The starting design is a 64-residue minibinder with three helices set against a tetratricopeptide repeat protein from Simkania.

Target sequence: MKLDLECTWNEKKKKVKQSIHFDFHPKLIFSMPNEVTIRLQQLAHSIGVEGPKALEELKSSYEQYPKSVYAGYVYHRALMFFELFEEADELFQELRKRFEDQLLIKSILAYQLLKNKKYEDASAVFQGIEVLKGAFPRRKQFFFEEAFIFHHFWACYFLGTGDELQSEKHQRLMFLITNTFKSFCATIGSV

Starting sequence: MIKVKFSKKMLKAAPYFGFRAVVAYVFGDDNDDIDVDDDDDDDDDLDEILALLLRELVKYTVYN

Backbone model:
């Protein structure tokens, strides 16, 4: 599905147009049956309710689908949620080797650098580029969660460096991505 | 004034699964995970609440 996003930047009273082509189920990221993808999304959605049993299922799915960026990503985020930091670090090193250039995996490093207040290094993960297509020029399509994470990172980066206006611009992009996702789901038959 | 807060359960998950938390709100799931402090003067705009939720997600990620 192709969606165009437009954001007005107040700096020079110019509209900034960003064209993002969304793929609802990108093979590049998922590399899994659709029912597995849906299950992982459900586990991520309810991670606080599902408890440690969710972690075992996420580990099993990662082991069964080692080419899936998304399976590895969700498992890593779950390890962090349950504060299994040594295991999370070991997994991250594996994910970096296999998926070094993938947005979801880069975001793990970028957020870690942000948390440690290493702002220059965090920005460098995306080469200082705040436009999704600019940071990933060979990508023709993105998943909604990828676009959301990218702009969430920049919103956090600028809030952390004291630039609330730039943070708010990225928050507006997060808002537009979320509403585009909602409209897309309504269009394809109400789920 | 509208104030939006994550529940204690959601606060722990938000740094790792923020998109999923926002999707849950947008589709009306887990409203108990999001606390809207409203003084009951007017009906609130759902788009305004979403914008405040996203601001809280960013603040929480930066300061926690």
């Amino acid at each position: 599905m192709k969606l165009d996003l437009e954001c007005t930047w107040n700096e020079k009273k110019k509209k900034v147009k960003q064209s993002i082509h969304f793929d609802f189920h990108p093979k590049l990221i998922f590399s899994m049956p659709n029912e597995v993808t849906i299950r992982l999304q459900q586990l991520a959605h309810s991670i606080g309710v599902e408890g440690p049993k969710a972690l075992e299922e996420l580990k099993s799915s990662y082991e069964q689908y080692p080419k899936s960026v998304y399976a590895g990503y969700v498992y890593h985020r779950a390890l962090m949620f349950f504060e299994l930091f040594e295991e999370a670090d070991e997994l991250f090193q594996e994910l970096r080797k296999r998926f070094e250039d993938q947005l979801l995996i880069k975001s793990i490093l970028a957020y870690q650098l942000l948390k440690n207040k290493k702002y220059e290094d965090a920005s460098a993960v995306f080469q200082g580029i705040e436009v999704l297509k600019g940071a990933f020029p060979r990508r023709k399509q993105f998943f909604f969660e990828e676009a959301f994470i990218f702009h969430h990172f920049w919103a956090c980066y600028f809030l952390g460096t004291g630039d609330e206006l730039q943070s708010e611009k990225h928050q507006r992009l997060m808002f537009l991505i979320t509403n585009t996702f909602k409209s897309f789901c309504a269009t394809i038959g109400s789920v | 004034m509208i104030k939006v807060k994550f529940s204690k359960k959601m606060l722990k998950a938000a740094p790792y699964f923020g998109f999923r938390a926002v999707v849950a709100y947008v589709f009306g799931d887990d409203n108990d995970d999001i606390d809207v402090d409203d003084d009951d003067d007017d009906d609130d705009d759902l788009d305004e609440i979403l914008a405040l939720l996203l601001r809280e997600l960013v603040k929480y990620t930066v300061y926690n």

The binder's first helix lies against target Arg77 and Phe81, its second against Glu145, Phe148 and Phe181, and its third along a largely nonpolar surface including His152, Leu159 and Phe175. All structures and effects on binding are computed, and none has been tested experimentally. Each variant makes substitutions in the template, the best binder so far.

Is Phe19 to Ile an upgrade? Yes, a predicted upgrade, and it becomes the template. In the second helix, Ile19 gives up target Phe144, keeps Glu145, Phe148 and Phe181, and reaches Ile177 and Thr178, while its backbone hydrogen-bonds to Glu145. A compact, branched side chain may fit this hydrophobic patch better than a ring.

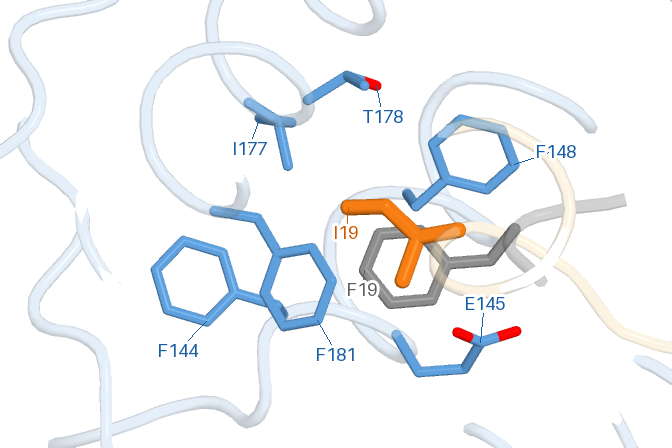
Phe19 to Ile near target Glu145, Phe148 and Phe181, with the old side chain gray, the new one orange and target residues blue. Only one of the repeated predictions is pictured each time, with dashes for its possible hydrogen bonds; a bond that most other predictions lack is treated as absent in the text.

Would you expect Lys9 to Arg to destabilise the complex? No, stability likely stays the same, and the template stands. This first-helix position keeps its positive charge and merely grazes target Val49 instead of Gly48.

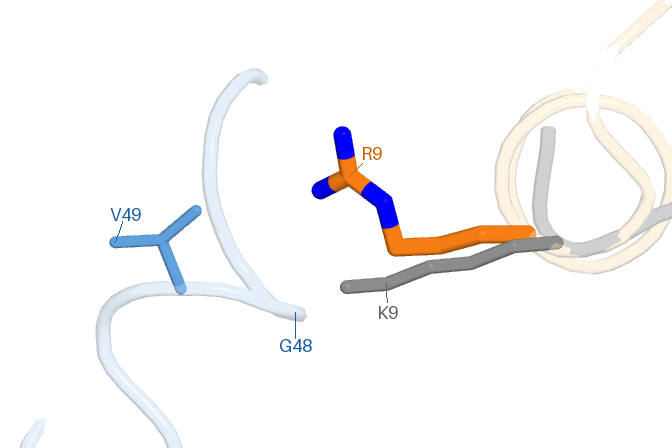
Lys9 to Arg beside target Gly48 and Val49.

Is combining Gly18 to Pro, Val62 to Leu and Tyr63 to Phe likely to harm binding? Yes, it is likely very harmful. Pro18 meets target His152, and Leu62 trades Cys156 for Leu114 and Gly160, but Phe63 hardly reaches Leu159. Binder Ile19 also loses its hydrogen bond and its contact with target Ile177 and Thr178. A rigid proline in the preceding loop could displace it, though no substitution is isolated.

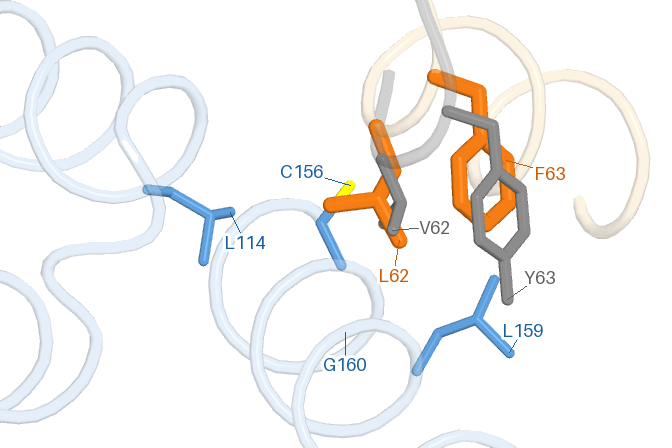
Val62 to Leu and Tyr63 to Phe near target Leu114, Cys156, Leu159 and Gly160.

Does the variant with Ala13 to Ile, Leu50 to Lys and Tyr63 to Gln enhance binding? No, predicted binding falls sharply, and the binder cannot be placed reliably. In the template these positions touch target Phe81, Phe175 with Thr178, and Leu159, respectively. Crowding at 13 or added polarity at 50 and 63 could be responsible.

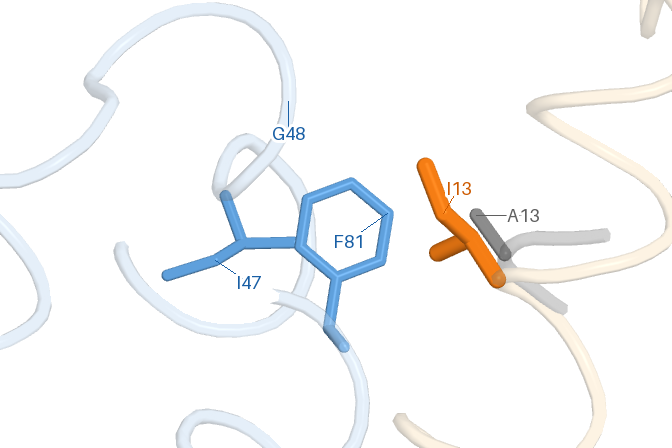
Ala13 to Ile near target Ile47, Gly48 and Phe81.

Is it correct that Phe27 to Asn, Leu54 to Tyr and Leu57 to Asn together outperform the template? Incorrect; they are predicted to underperform badly, with no dependable bound structure. Phe27 rests against target Lys182 in the template, Leu54 against Phe148, Met174 and Phe175, and Leu57 against His152. Small amides and a bulky phenol may be poor replacements for this nonpolar packing.

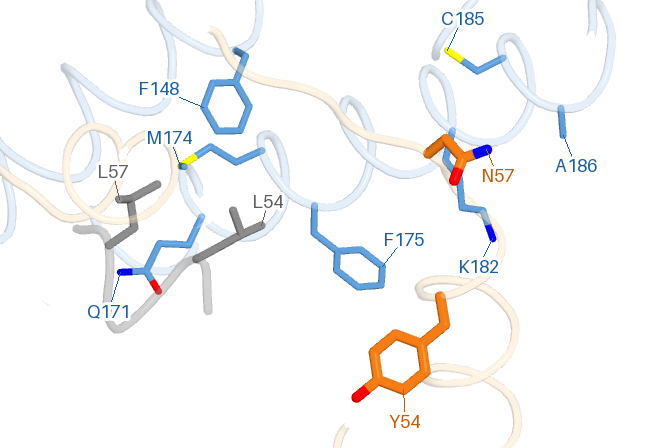
Leu54 to Tyr and Leu57 to Asn, overlaid on the template's pose near target Phe148, Met174 and Phe175.

Is Arg20 to Gln an upgrade? No, a predicted downgrade. Gln20 still touches target Gln41 and Phe181 but lacks arginine's hydrogen bonds to Gln41 and the Val191 backbone. The shorter, neutral side chain apparently leaves those bonds unreplaced in this template.

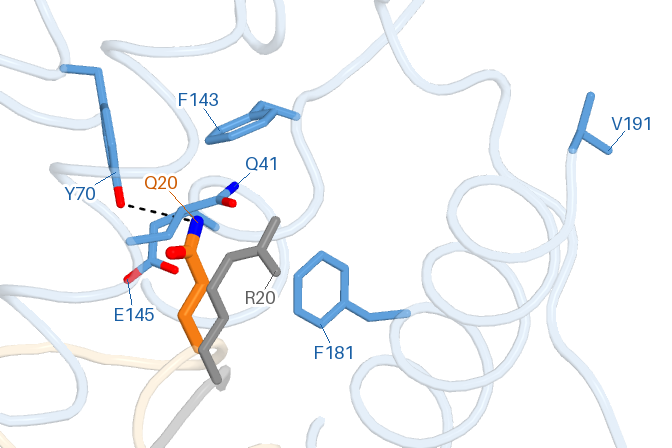
Arg20 to Gln near target Gln41, Phe181 and Val191.

Would you expect Lys9 to Arg, Pro15 to Met and Asp47 to Leu together to destabilise the complex? No, it is likely stabilised, and this variant becomes the template. Leu47 gives up a hydrogen bond to target Asn179 but offers Phe175 a nonpolar neighbour. Arg9 now meets target Phe81, while Met15 only brushes Arg77. Binder Lys12 gains a hydrogen bond to the Phe81 backbone and Arg20 a salt bridge to target Glu145, although Ile19 loses its backbone bond. Arg9 alone made little difference earlier, so the other substitutions or the combination probably matter.

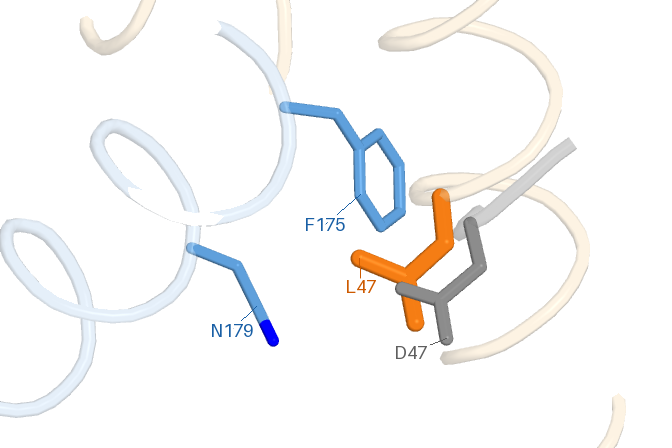
Asp47 to Leu beside target Phe175 and Asn179.

Is Thr61 to Tyr likely to harm binding? Yes, it is likely harmful. The ring reaches target Leu114 and Lys115 and hydrogen-bonds to the Tyr111 backbone, but threonine's bond to His152 disappears. That bond and a compact fit may be worth more than extra contact.

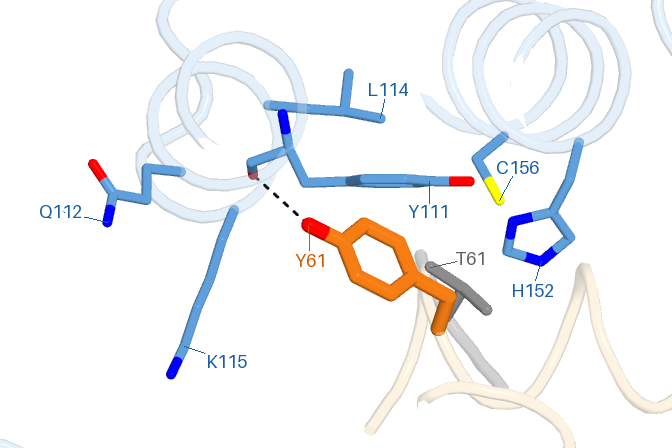
Thr61 to Tyr near target Tyr111, Leu114, Lys115 and His152.

Does the variant with Leu57 to Gln, Val58 to Leu and Asn64 to Trp enhance binding? No, it greatly reduces predicted binding and leaves the pose uncertain. Leu57 normally covers target Phe148 and His152, Val58 nestles among Ala155, Cys156, Leu159, Gln171 and Met174, and the Asn64 backbone bonds to Lys115. Polarity at 57 or added bulk at the other positions may disrupt this fit.

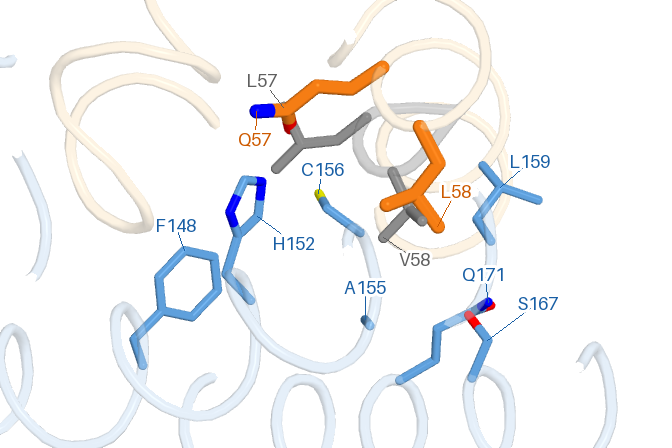
Val58 to Leu and Leu57 to Gln near target Phe148, His152, Cys156 and Leu159.

Is it correct that Tyr16 to Ile, Phe27 to Tyr and Arg55 to Leu together outperform the template? Incorrect; they are predicted to underperform. Ile16 keeps target Arg77 and Phe81 but loses Met80, and neighbouring binder Phe17 loses target Ala78. Contacts at 27 and 55 hardly change, making the missing ring at 16 a plausible cause.

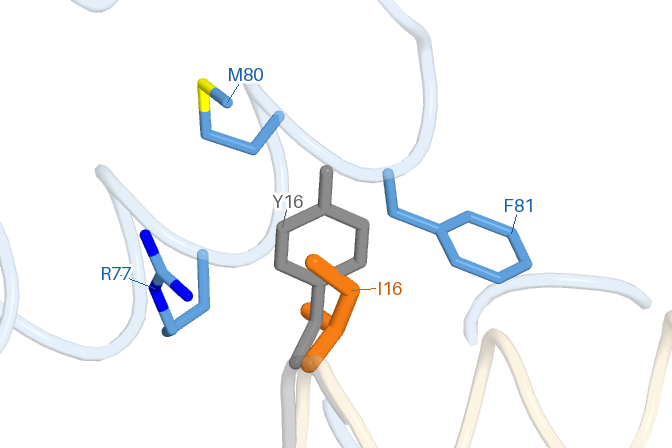
Tyr16 to Ile beside target Arg77, Met80 and Phe81.

Is combining Phe17 to Leu, Asp38 to Glu and Asp41 to Lys an upgrade? No, more of a predicted sidegrade, and it is not kept. Leu17 holds target Ala44 and Ile47 but loses Arg77, Ala78 and Phe81, so a smaller hydrophobe may suffice here. Binder positions 38 and 41 have no lasting target contact before or after.

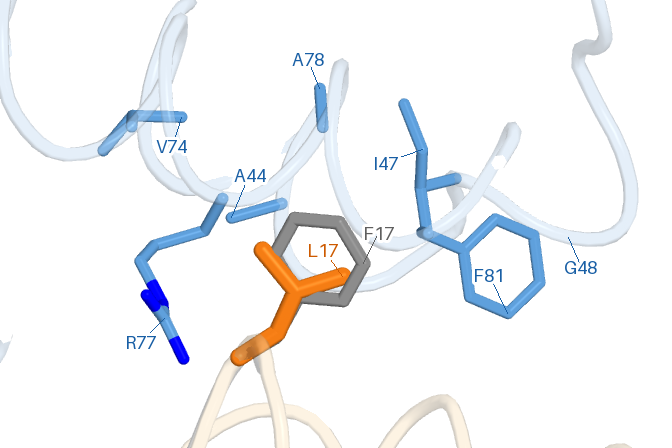
Phe17 to Leu near target Ala44, Ile47, Arg77 and Phe81.

Would you expect Arg9 to Tyr, Tyr16 to Ile and Ile19 to Val together to destabilise the complex? Yes, it is likely destabilised. Each new residue forms a hydrogen bond involving backbone atoms, with target Gly48, Arg77 and Glu145, respectively. Yet Ile16 again loses target Met80, and the shorter Val19 loses Ile177. Thinner packing may outweigh the added bonds.

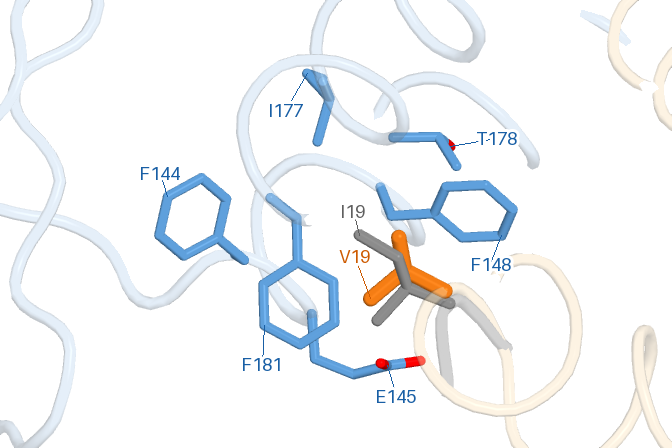
Ile19 to Val near target Phe148, Ile177, Thr178 and Phe181.

Is Asp30 to Leu likely to harm binding? No, it is likely neutral, and the template stays. This loop position goes from no persistent contact to touching target Val49, and binder Asp29 gains a hydrogen bond to target His45. These additions bring no evident benefit.

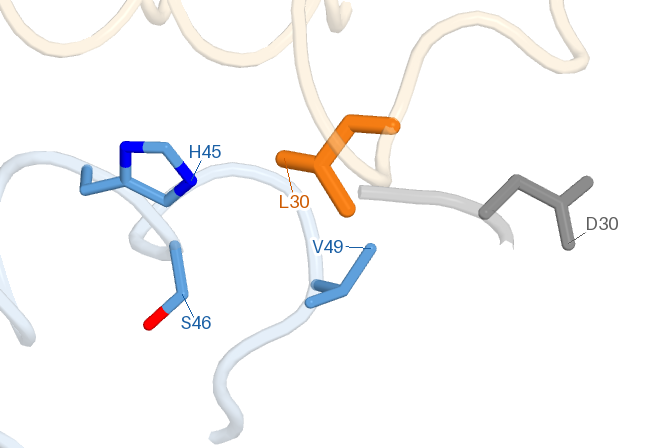
Asp30 to Leu near target His45 and Val49, with the old binder overlaid on the new pose.

Does the variant with Ala51 to Asn, Leu57 to Phe and Tyr63 to Arg enhance binding? No, it strongly reduces predicted binding. Asn51 puts a polar amide against target Phe175, Phe57 adds Met174 to its neighbours Phe148 and His152, and Arg63 loses Leu159. Polar mismatch or crowding is plausible, but the contacts hardly explain so large a drop.

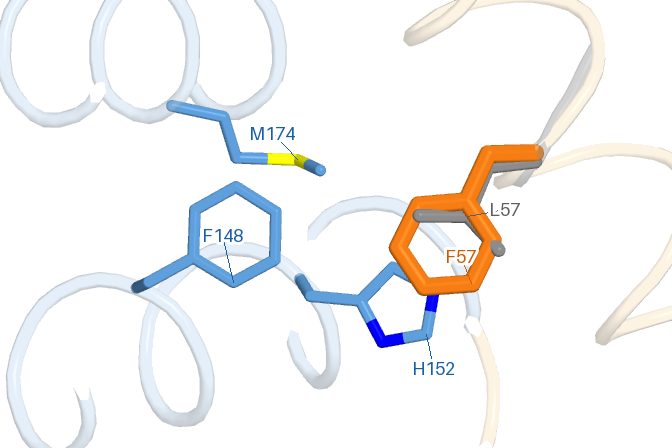
Leu57 to Phe near target Phe148, His152 and Met174.

Is it correct that Arg20 to Gln, made in the current template, outperforms it? Incorrect; predicted performance is on par, and arginine stays. Gln20 again loses the hydrogen bond to target Gln41, but here it replaces the Glu145 salt bridge with a hydrogen bond. That compensation may explain why it costs less than before.

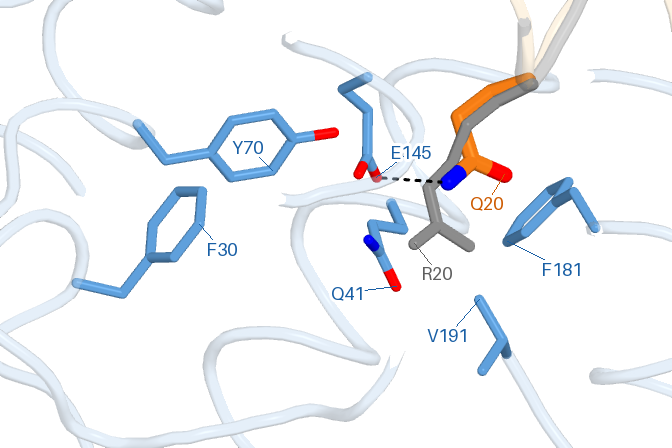
Arg20 to Gln near target Gln41, Glu145 and Phe181.

Is Asp39 to Glu an upgrade? No, it is a predicted sidegrade and is set aside. The loop keeps its charge, and neither side chain steadily engages the target.

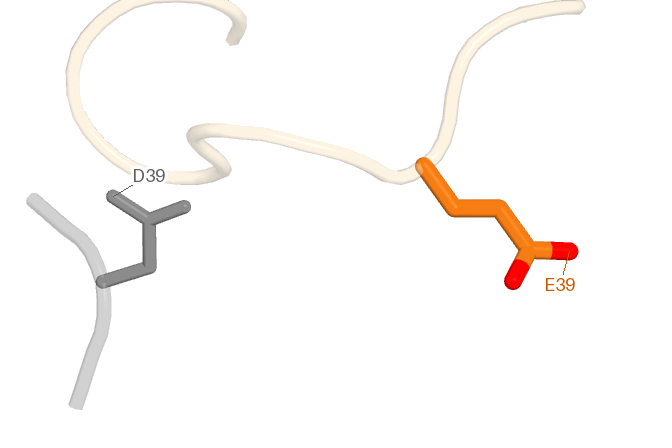
Asp39 to Glu, with the old binder overlaid on the new pose and no target residue close enough to draw.

Would you expect Phe17 to Glu, Leu47 to Arg and Ala51 to Gly together to destabilise the complex? Yes, it is likely much destabilised, with no trustworthy pose. Charges replace the nonpolar groups facing target Ile47 and Phe175, while glycine removes a methyl group beside Phe175 and may loosen the third helix. Any of these could contribute.

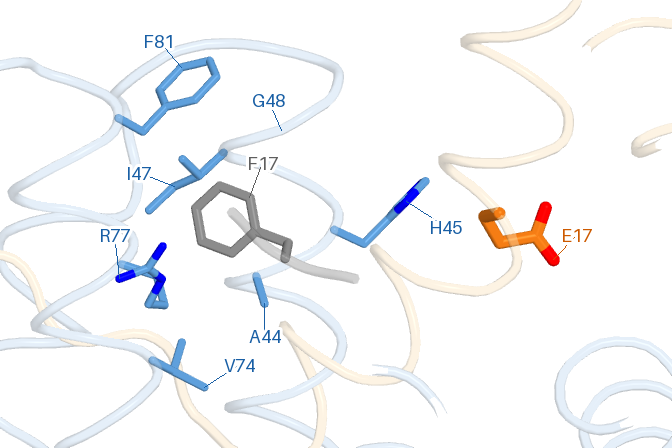
Phe17 to Glu, overlaid on the template's pose near target Ala44, Ile47, Arg77 and Phe81.

The best design overall carries Phe19 to Ile, Lys9 to Arg, Pro15 to Met and Asp47 to Leu. It is predicted to bind far better than the start, with a confidently modeled interface.

Final sequence: MIKVKFSKRMLKAAMYFGIRAVVAYVFGDDNDDIDVDDDDDDDDDLLEILALLLRELVKYTVYN

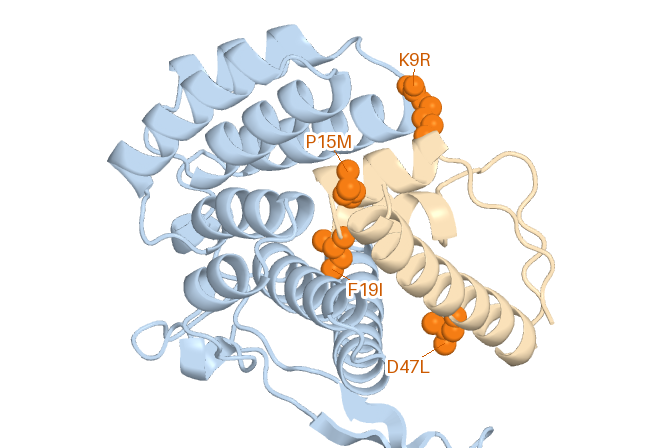
The final complex, with the target pale blue, the binder pale orange and side chains that differ from the start as orange spheres.

For this target, the predictions favor closely fitting nonpolar side chains on all three binder helices. They favor an aromatic at 16 against target Met80 and Phe81, Phe or perhaps Leu at 17 against Ala44 and Ile47, and Ile over Phe at 19 near Phe148 and Ile177. On the third helix they favor Leu47, Leu50, Ala51, Leu54, Leu57, Val58, Val62 and Tyr63 along the target surface formed by Phe148, Leu159 and Phe175, although this evidence comes from grouped substitutions.

The favored polar partners are binder Arg20, which reaches target Gln41 and Glu145, and binder Thr61, which bonds to target His152. The predictions argue against a large ring at 61 and, more tentatively, against proline at 18 or charged and amide groups at the nonpolar positions. They give little reason to alter loop positions 30 and 39, or to assume that extra contacts alone improve a design.